The target is a DUF4251 domain-containing protein from Bacteroidales.

Target sequence: MRSKYLAAVLLFSAVLISCNGSKDDDENLNIITFGDNQFSLYRGFYTKLDTLLSTGATPFIINLLGEGVTINSETDQVTGTGSLIRAYFYSDNNIQVSNGLYTIDPFNKKETNGVDSCVIYYNYNFEVDTGAVYTIYAGTFNVYNLGRIMSYKIDVQTKDLTHFTGEFQGTMDQL

Starting binder: MRLIELFPGFTLEEAREFFDILEAAMKAAGDAGFSSDKEQRAAVRLFYQFMKIKEEAIREFEEEERRRRGQ

Predicted starting complex, target first:
Amino acid sequence: MRSKYLAAVLLFSAVLISCNGSKDDDENLNIITFGDNQFSLYRGFYTKLDTLLSTGATPFIINLLGEGVTINSETDQVTGTGSLIRAYFYSDNNIQVSNGLYTIDPFNKKETNGVDSCVIYYNYNFEVDTGAVYTIYAGTFNVYNLGRIMSYKIDVQTKDLTHFTGEFQGTMDQL
Amino acid sequence: MRLIELFPGFTLEEAREFFDILEAAMKAAGDAGFSSDKEQRAAVRLFYQFMKIKEEAIREFEEEERRRRGQ
Repeated sequence: MRSKYLAAVLLFSAVLISCNGSKDDDENLNIITFGDNQFSLYRGFYTKLDTLLSTGATPFIINLLGEGVTINSETDQVTGTGSLIRAYFYSDNNIQVSNGLYTIDPFNKKETNGVDSCVIYYNYNFEVDTGAVYTIYAGTFNVYNLGRIMSYKIDVQTKDLTHFTGEFQGTMDQL
Repeated sequence: MRLIELFPGFTLEEAREFFDILEAAMKAAGDAGFSSDKEQRAAVRLFYQFMKIKEEAIREFEEEERRRRGQ
């Protein structure tokens, strides 16, 4: 290894280690907060829609599941009681939701790095369709996948400004 | 100070190569997995900070190269 690369590794590592997390980095992982409420996410699924859109995007359906919620991989039926985040992500490739900033687009232009049809269910009973449902109008997802560890940093809101923040971190199974 | 100062003697291309190598190593660690949730949280937080620092450093290298070419 060239000595200047080794020196750079040492210096960069020291800088990276000396970076204290911001106060925003102290949140509980896999917890989504809104107002005085919160819910946990424990599992994620993605579905690749095998369609290259005229915008150049490949759509993916992302489901982030709270405890008690399941998705049948054969029927796409959601069952159980709990919380769920579901959205369409428009990736620049057909392999995965690529790393980057994704922005809620209420006009559904389906352009790369857009998100639409984003719905959050809170303590929702999918057997009898009762509970809270939130249609997301604005905000962002920041996607930064570390190999097979998928991370979605969430900062979104409804049209009437109910604001959801948090981070999902885990593996994502293909449906 | 400026992140470019941590990389004396690097060209823009060398800086990109350096960050690409580190990013690949970190992604390989993620593929191997972590033994605890605490380790996983720390690793992903570190990777997020790495990506932010990489973006800023590359921006500084690009600005410096434009400055040299404009003179």

All structures and binding outcomes here are predictions, with no experiment behind them.

## Candidate 1: D31S/Q49K

The predicted effect of D31S/Q49K on affinity is beneficial, and this candidate becomes the incumbent, the design that later mutations build on. In binder helix 1, Ser31 keeps the aspartate's hydrogen bond to the backbone of target Arg148 but gives up its other contacts there and with Gly147. In helix 2, Gln49 only grazes target Leu16, whereas Lys49 hydrogen-bonds to the backbone of target Cys19. This comparison cannot separate the two mutations.

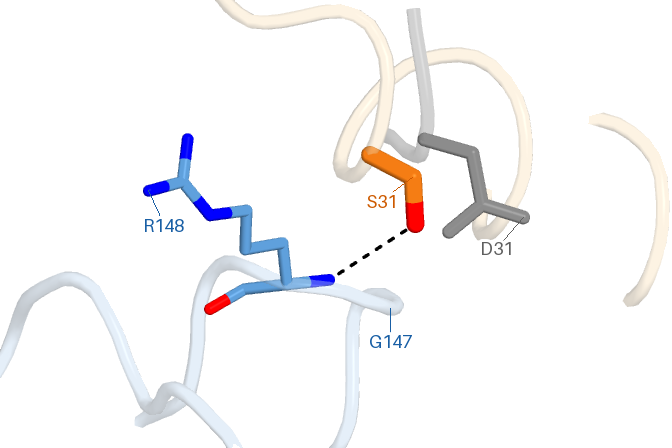
D31S beside target Gly147 and Arg148, with the old side chain gray, the new one orange and target residues blue. Dashes in these pictures mark polar contacts in a single prediction; some don't hold up in repeat predictions, and the text doesn't count them.

## Candidate 2: F47Y

F47Y seems to hurt predicted binding badly and is dropped. Phe47, in binder helix 2, rests against target Asn99, Tyr144, Asn145 and Leu146. The tyrosine variant cannot be placed reliably, which suggests that this site has no room or partner for an added hydroxyl.

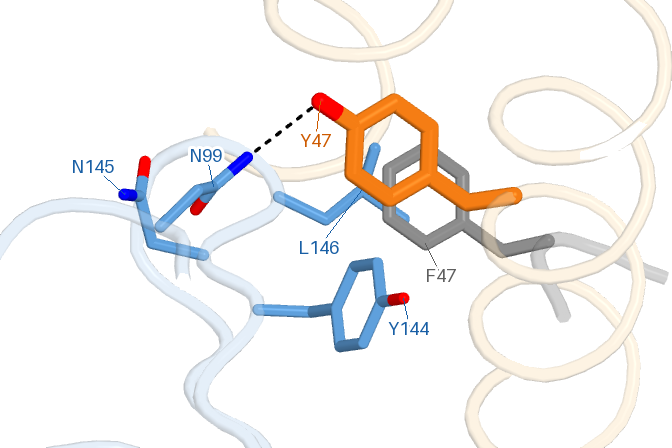
F47Y with target Asn99, Tyr144, Asn145 and Leu146.

## Candidate 3: K27L

The binder with K27L is predicted to be a far weaker hit than the incumbent, which stays. Lys27, in binder helix 1, lies along target Asn145, Leu146 and Gly147, and leucine leaves no dependable model of the complex. A branched, nonpolar side chain may fit here less well than a flexible one with a polar tip.

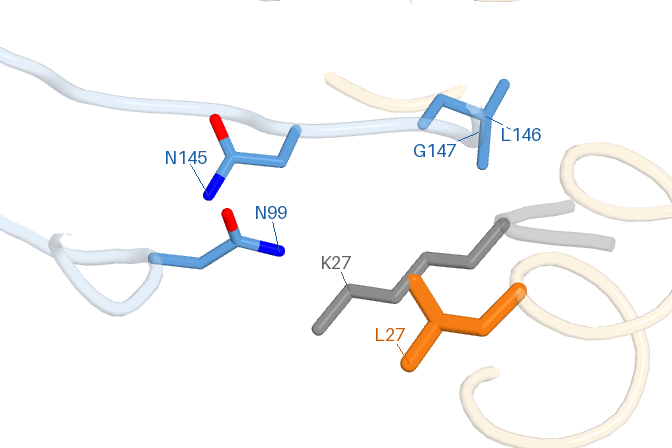
K27L with target Asn99, Asn145, Leu146 and Gly147.

## Candidate 4: F10Y/A43W

The expected effect of F10Y/A43W on affinity is strongly detrimental, and neither mutation is kept. Phe10, in a binder loop, contacts target Lys4, Tyr5 and Ala8, while Ala43 in helix 2 just reaches target Leu146. Both mutations add bulk, but without a reliable bound structure the loss cannot be assigned to either.

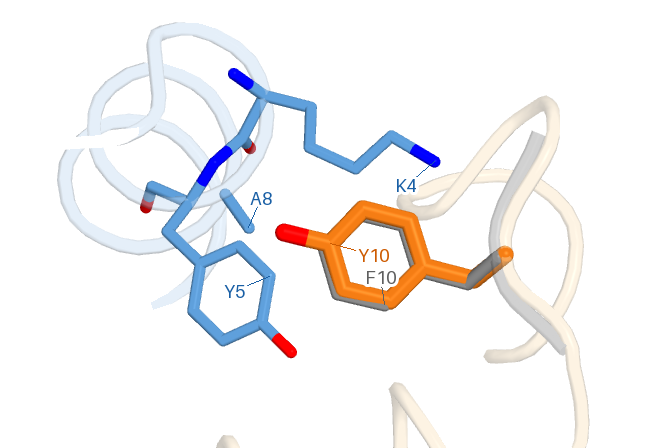
F10Y, with the variant laid onto the incumbent's pose, beside target Lys4, Tyr5 and Ala8.

## Candidate 5: Y48K

Y48K appears to help modelled binding and joins the incumbent. Tyr48, in binder helix 2, lies against target Tyr144, Ser151 and Lys153 and hydrogen-bonds to Ser151 and Glu167. Lysine keeps the Tyr144 contact and forms a salt bridge with Glu167. Pairing with this acid is plausibly worth more than the ring's broader coverage.

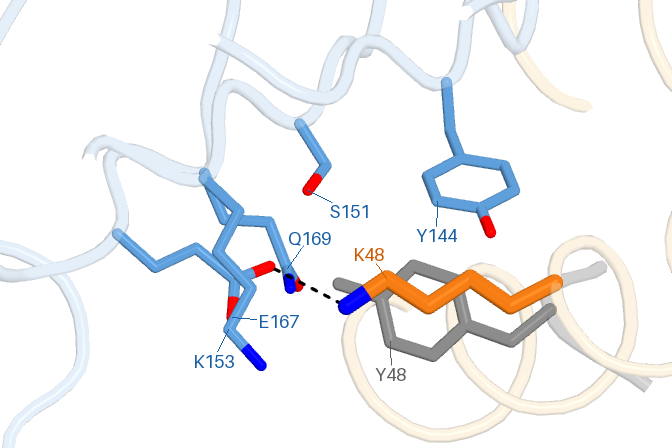
Y48K with target Tyr144, Ser151, Lys153 and Glu167.

## Candidate 6: G9H/G30E

With G9H/G30E, the binder is a much weaker predicted hit, so the incumbent stands. In the binder loop, His9 retains glycine's backbone hydrogen bond to target Lys4. In helix 1, Glu30 turns glycine's glancing contacts into packing against target Leu146 and Ile149 and a hydrogen bond to the Ile149 backbone. However, binder Ser31 loses its bond to target Arg148, and binder Phe18 and Phe34 leave target Phe12 and Leu146, respectively. A side chain at 30 may shift the binder, though His9 could also contribute.

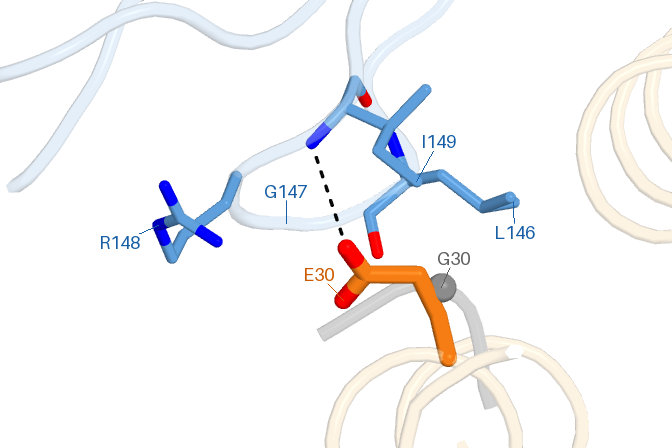
G30E with target Leu146, Gly147, Arg148 and Ile149.

## Candidate 7: K27S/A43Y

The computed effect of K27S/A43Y on affinity is very harmful, and the pair is discarded. Binder Ser27 keeps contact with target Leu146 and adds a hydrogen bond to the Asn145 backbone, while binder Tyr43 meets Leu146 more fully than alanine does. Binder Phe18 and Phe34 again lose target Phe12 and Leu146, so local gains may come at the expense of the overall fit.

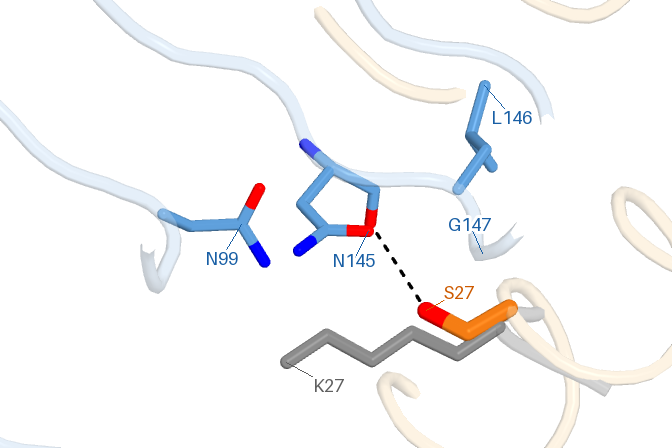
K27S with target Asn99, Asn145, Leu146 and Gly147.

## Candidate 8: M26F

M26F seems to help predicted binding and is carried forward. Met26, in binder helix 1, brushes target Leu16 and Leu146, and phenylalanine brushes only Leu146, so direct contacts do not explain the gain. The ring may instead adjust how the helices sit. Binder Phe18, Lys27 and Val44 gain contacts with target Tyr5, Gly147 and Leu146, respectively, although binder Glu14 and Phe34 lose some packing.

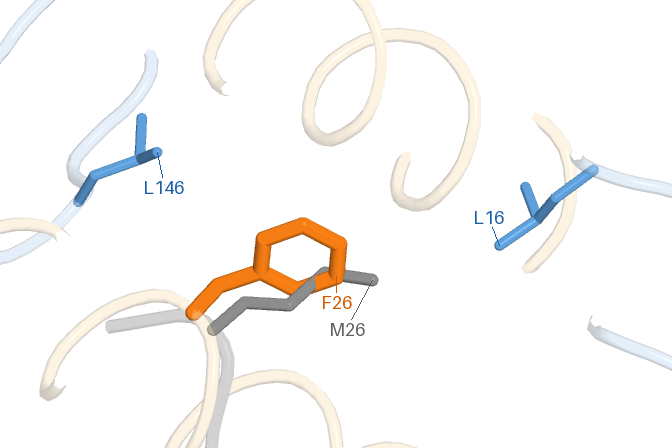
M26F with target Leu16 and Leu146.

## Candidate 9: K27E

The binder with K27E is modelled as a weaker hit than the incumbent and is set aside. Glutamate retains contact with target Leu146 but loses lysine's contacts with Asn145 and Gly147. Its shorter reach, its reversed charge or both may be responsible.

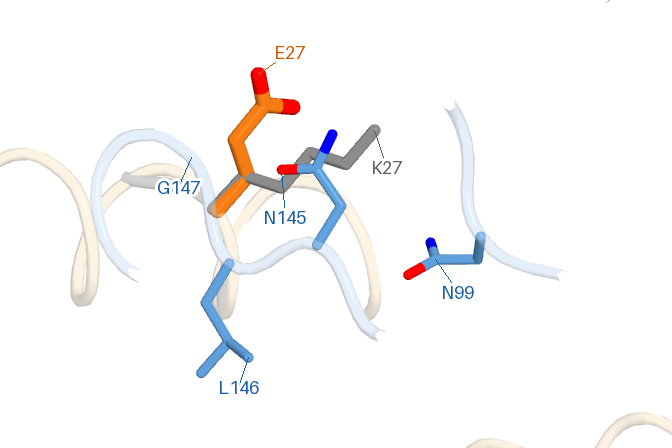
K27E with target Asn99, Asn145, Leu146 and Gly147.

## Candidate 10: V44L/K48M

V44L/K48M has a strongly detrimental effect on predicted affinity and is not retained. In binder helix 2, Leu44 adds target Ile149 and Met150 to valine's contacts with Leu146 and Gln169. Binder Met48 touches target Tyr144, Ser151 and Lys153 but cannot form the salt bridge with Glu167. Binder Glu23 also loses its hydrogen bond to target Asn99. The lost charge pair or crowding at 44 could outweigh the extra packing.

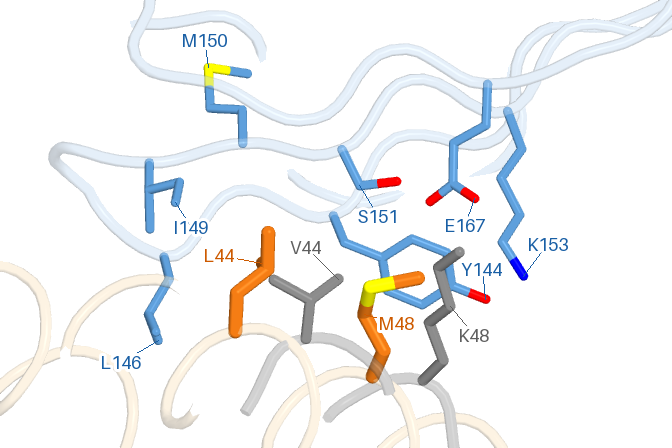
V44L/K48M with target Tyr144, Leu146, Ile149, Met150 and Glu167.

## Candidate 11: Q40E

Q40E appears to hurt computed binding, so glutamine stays. Either residue, in binder helix 2, rests on target Ile149, leaving the result unexplained by contacts. A negative charge may be costly beside that nonpolar side chain.

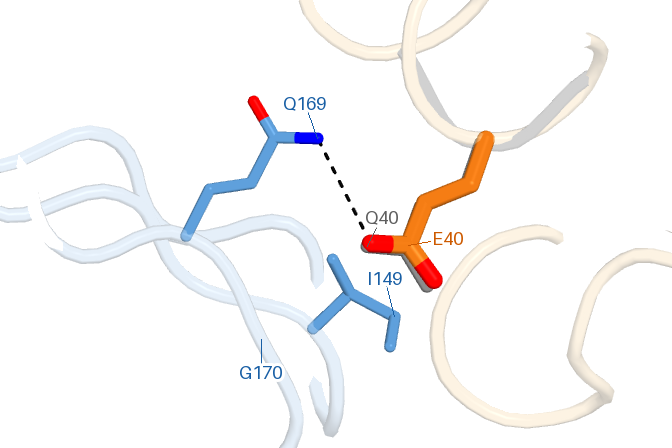
Q40E with target Ile149, Gln169 and Gly170.

## Candidate 12: G30A/K48Y

The G30A/K48Y binder is expected to be a far weaker hit, and the incumbent remains. No trustworthy bound structure emerges. Tyrosine removes the salt bridge to target Glu167, and alanine adds a methyl close to target Leu146, Arg148 and Ile149. Earlier designs do dock with Tyr48, so binder Ala30 or the Phe26 background may share responsibility.

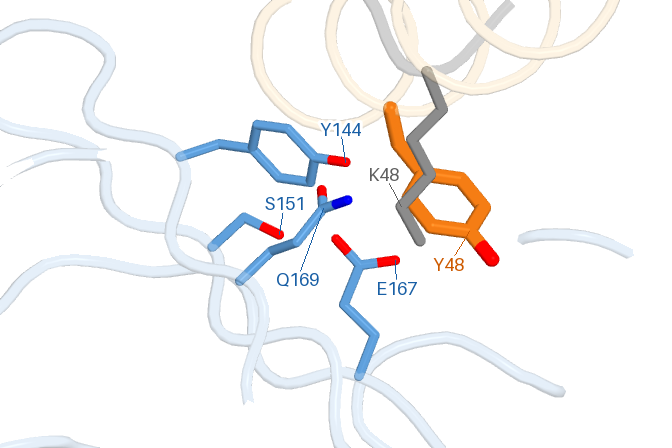
K48Y with target Tyr144, Ser151, Glu167 and Gln169.

## Candidate 13: K48F

The predicted effect of K48F on affinity is severely detrimental, so lysine is kept. Binder Lys48 both lies on target Tyr144 and pairs with Glu167, whereas the variant has no well-defined placement. Phenylalanine offers the acid neither a charge nor a hydrogen bond, a likely reason for the loss.

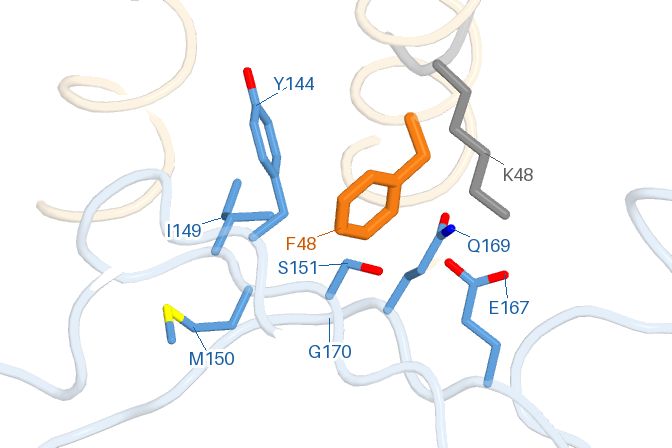
K48F with target Tyr144, Ser151, Glu167 and Gln169.

## Candidate 14: K49Q

K49Q seems not to matter for predicted binding, and the incumbent keeps Lys49. Lysine contacts target Leu16 and Cys19 and hydrogen-bonds to both backbones, while glutamine does so only with Cys19. The Leu16 interactions at this position therefore look dispensable. This hints that D31S matters more in candidate 1, although the background now differs.

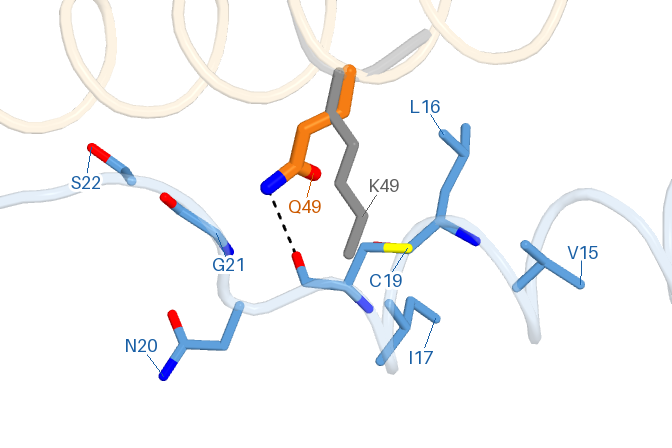
K49Q with target Val15, Leu16, Cys19 and Asn20.

## Candidate 15: V44F/M51K

With V44F/M51K, the binder is computed to be a much weaker hit, and both mutations are dropped. In binder helix 2, Val44 sits against target Leu146 and Gln169, and Met51 against target Asn99 and Tyr144. The variant cannot be positioned with confidence. An oversized ring, a partly buried charge or both could be the cause.

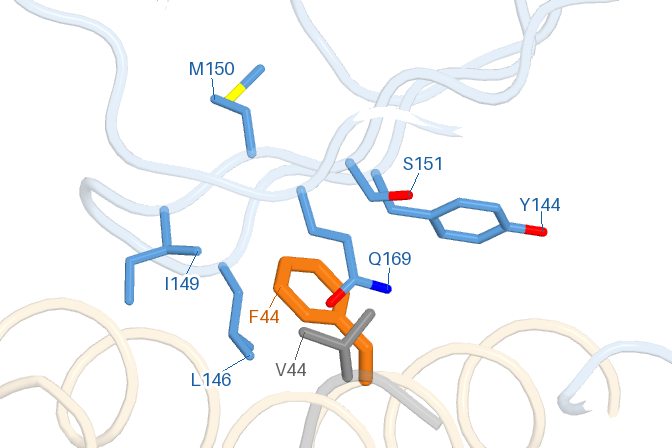
V44F with target Tyr144, Leu146, Ile149 and Gln169.

## Candidate 16: Q40N/A43Y

The modelled effect of Q40N/A43Y on affinity is strongly detrimental, leaving the incumbent unchanged. Binder Asn40 still touches target Ile149, and binder Tyr43 presses on target Leu146. Binder Ser31 trades its bond to target Arg148 for a backbone bond with Leu146, and binder Phe18 loses target Phe12. That last loss recurs from candidate 7, casting suspicion on A43Y, though it is never tested alone.

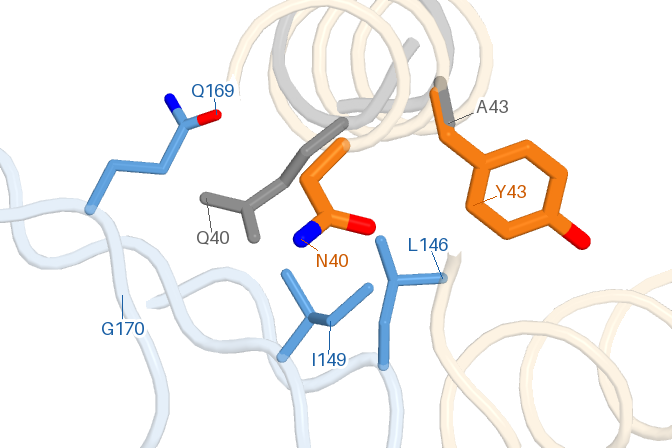
Q40N/A43Y with target Leu146, Ile149, Gln169 and Gly170.

## What the predictions favor

The best design is candidate 8, which carries M26F/D31S/Y48K/Q49K. It has a confidently modelled interface and is predicted to bind far better than the start.

Final binder: MRLIELFPGFTLEEAREFFDILEAAFKAAGSAGFSSDKEQRAAVRLFKKFMKIKEEAIREFEEEERRRRGQ

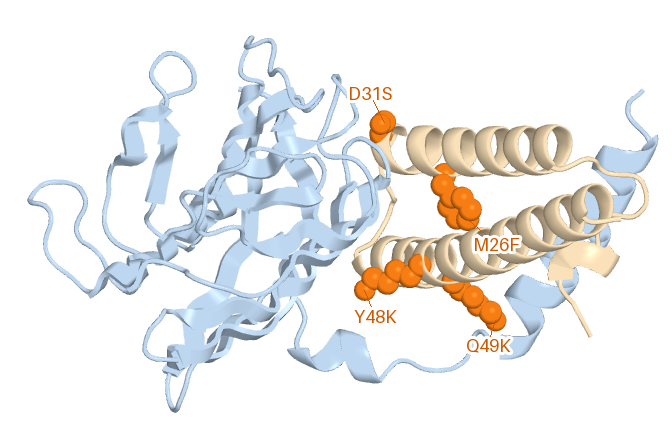
The final complex, with the target pale blue, the binder pale orange and the side chains of M26F/D31S/Y48K/Q49K as orange spheres.

The predictions favor a binder that covers two target surfaces. Along the target's N-terminal helix, binder Phe10 and Phe18 cover Tyr5 and Ala8, and binder Phe18, Phe19, Leu22, Phe50 and Ile53 surround Phe12. Most of these hydrophobic positions are never varied, so their role is inferred from structure.

Around target Tyr144 to Ile149, the favored binder has phenylalanine at 26 and 47, lysine's long reach at 27, neutral glutamine at 40, and lysine at 48 to pair with target Glu167. Serine at 31 supplies a hydrogen bond to the target backbone, and position 49 accepts lysine or glutamine.

The predictions disfavor tyrosine at binder position 47, leucine or glutamate at 27, glutamate at 40 and uncharged replacements at 48. Larger residues at 30, 43 and 44 also look best avoided, even where they add contacts, though that evidence comes only from paired mutations.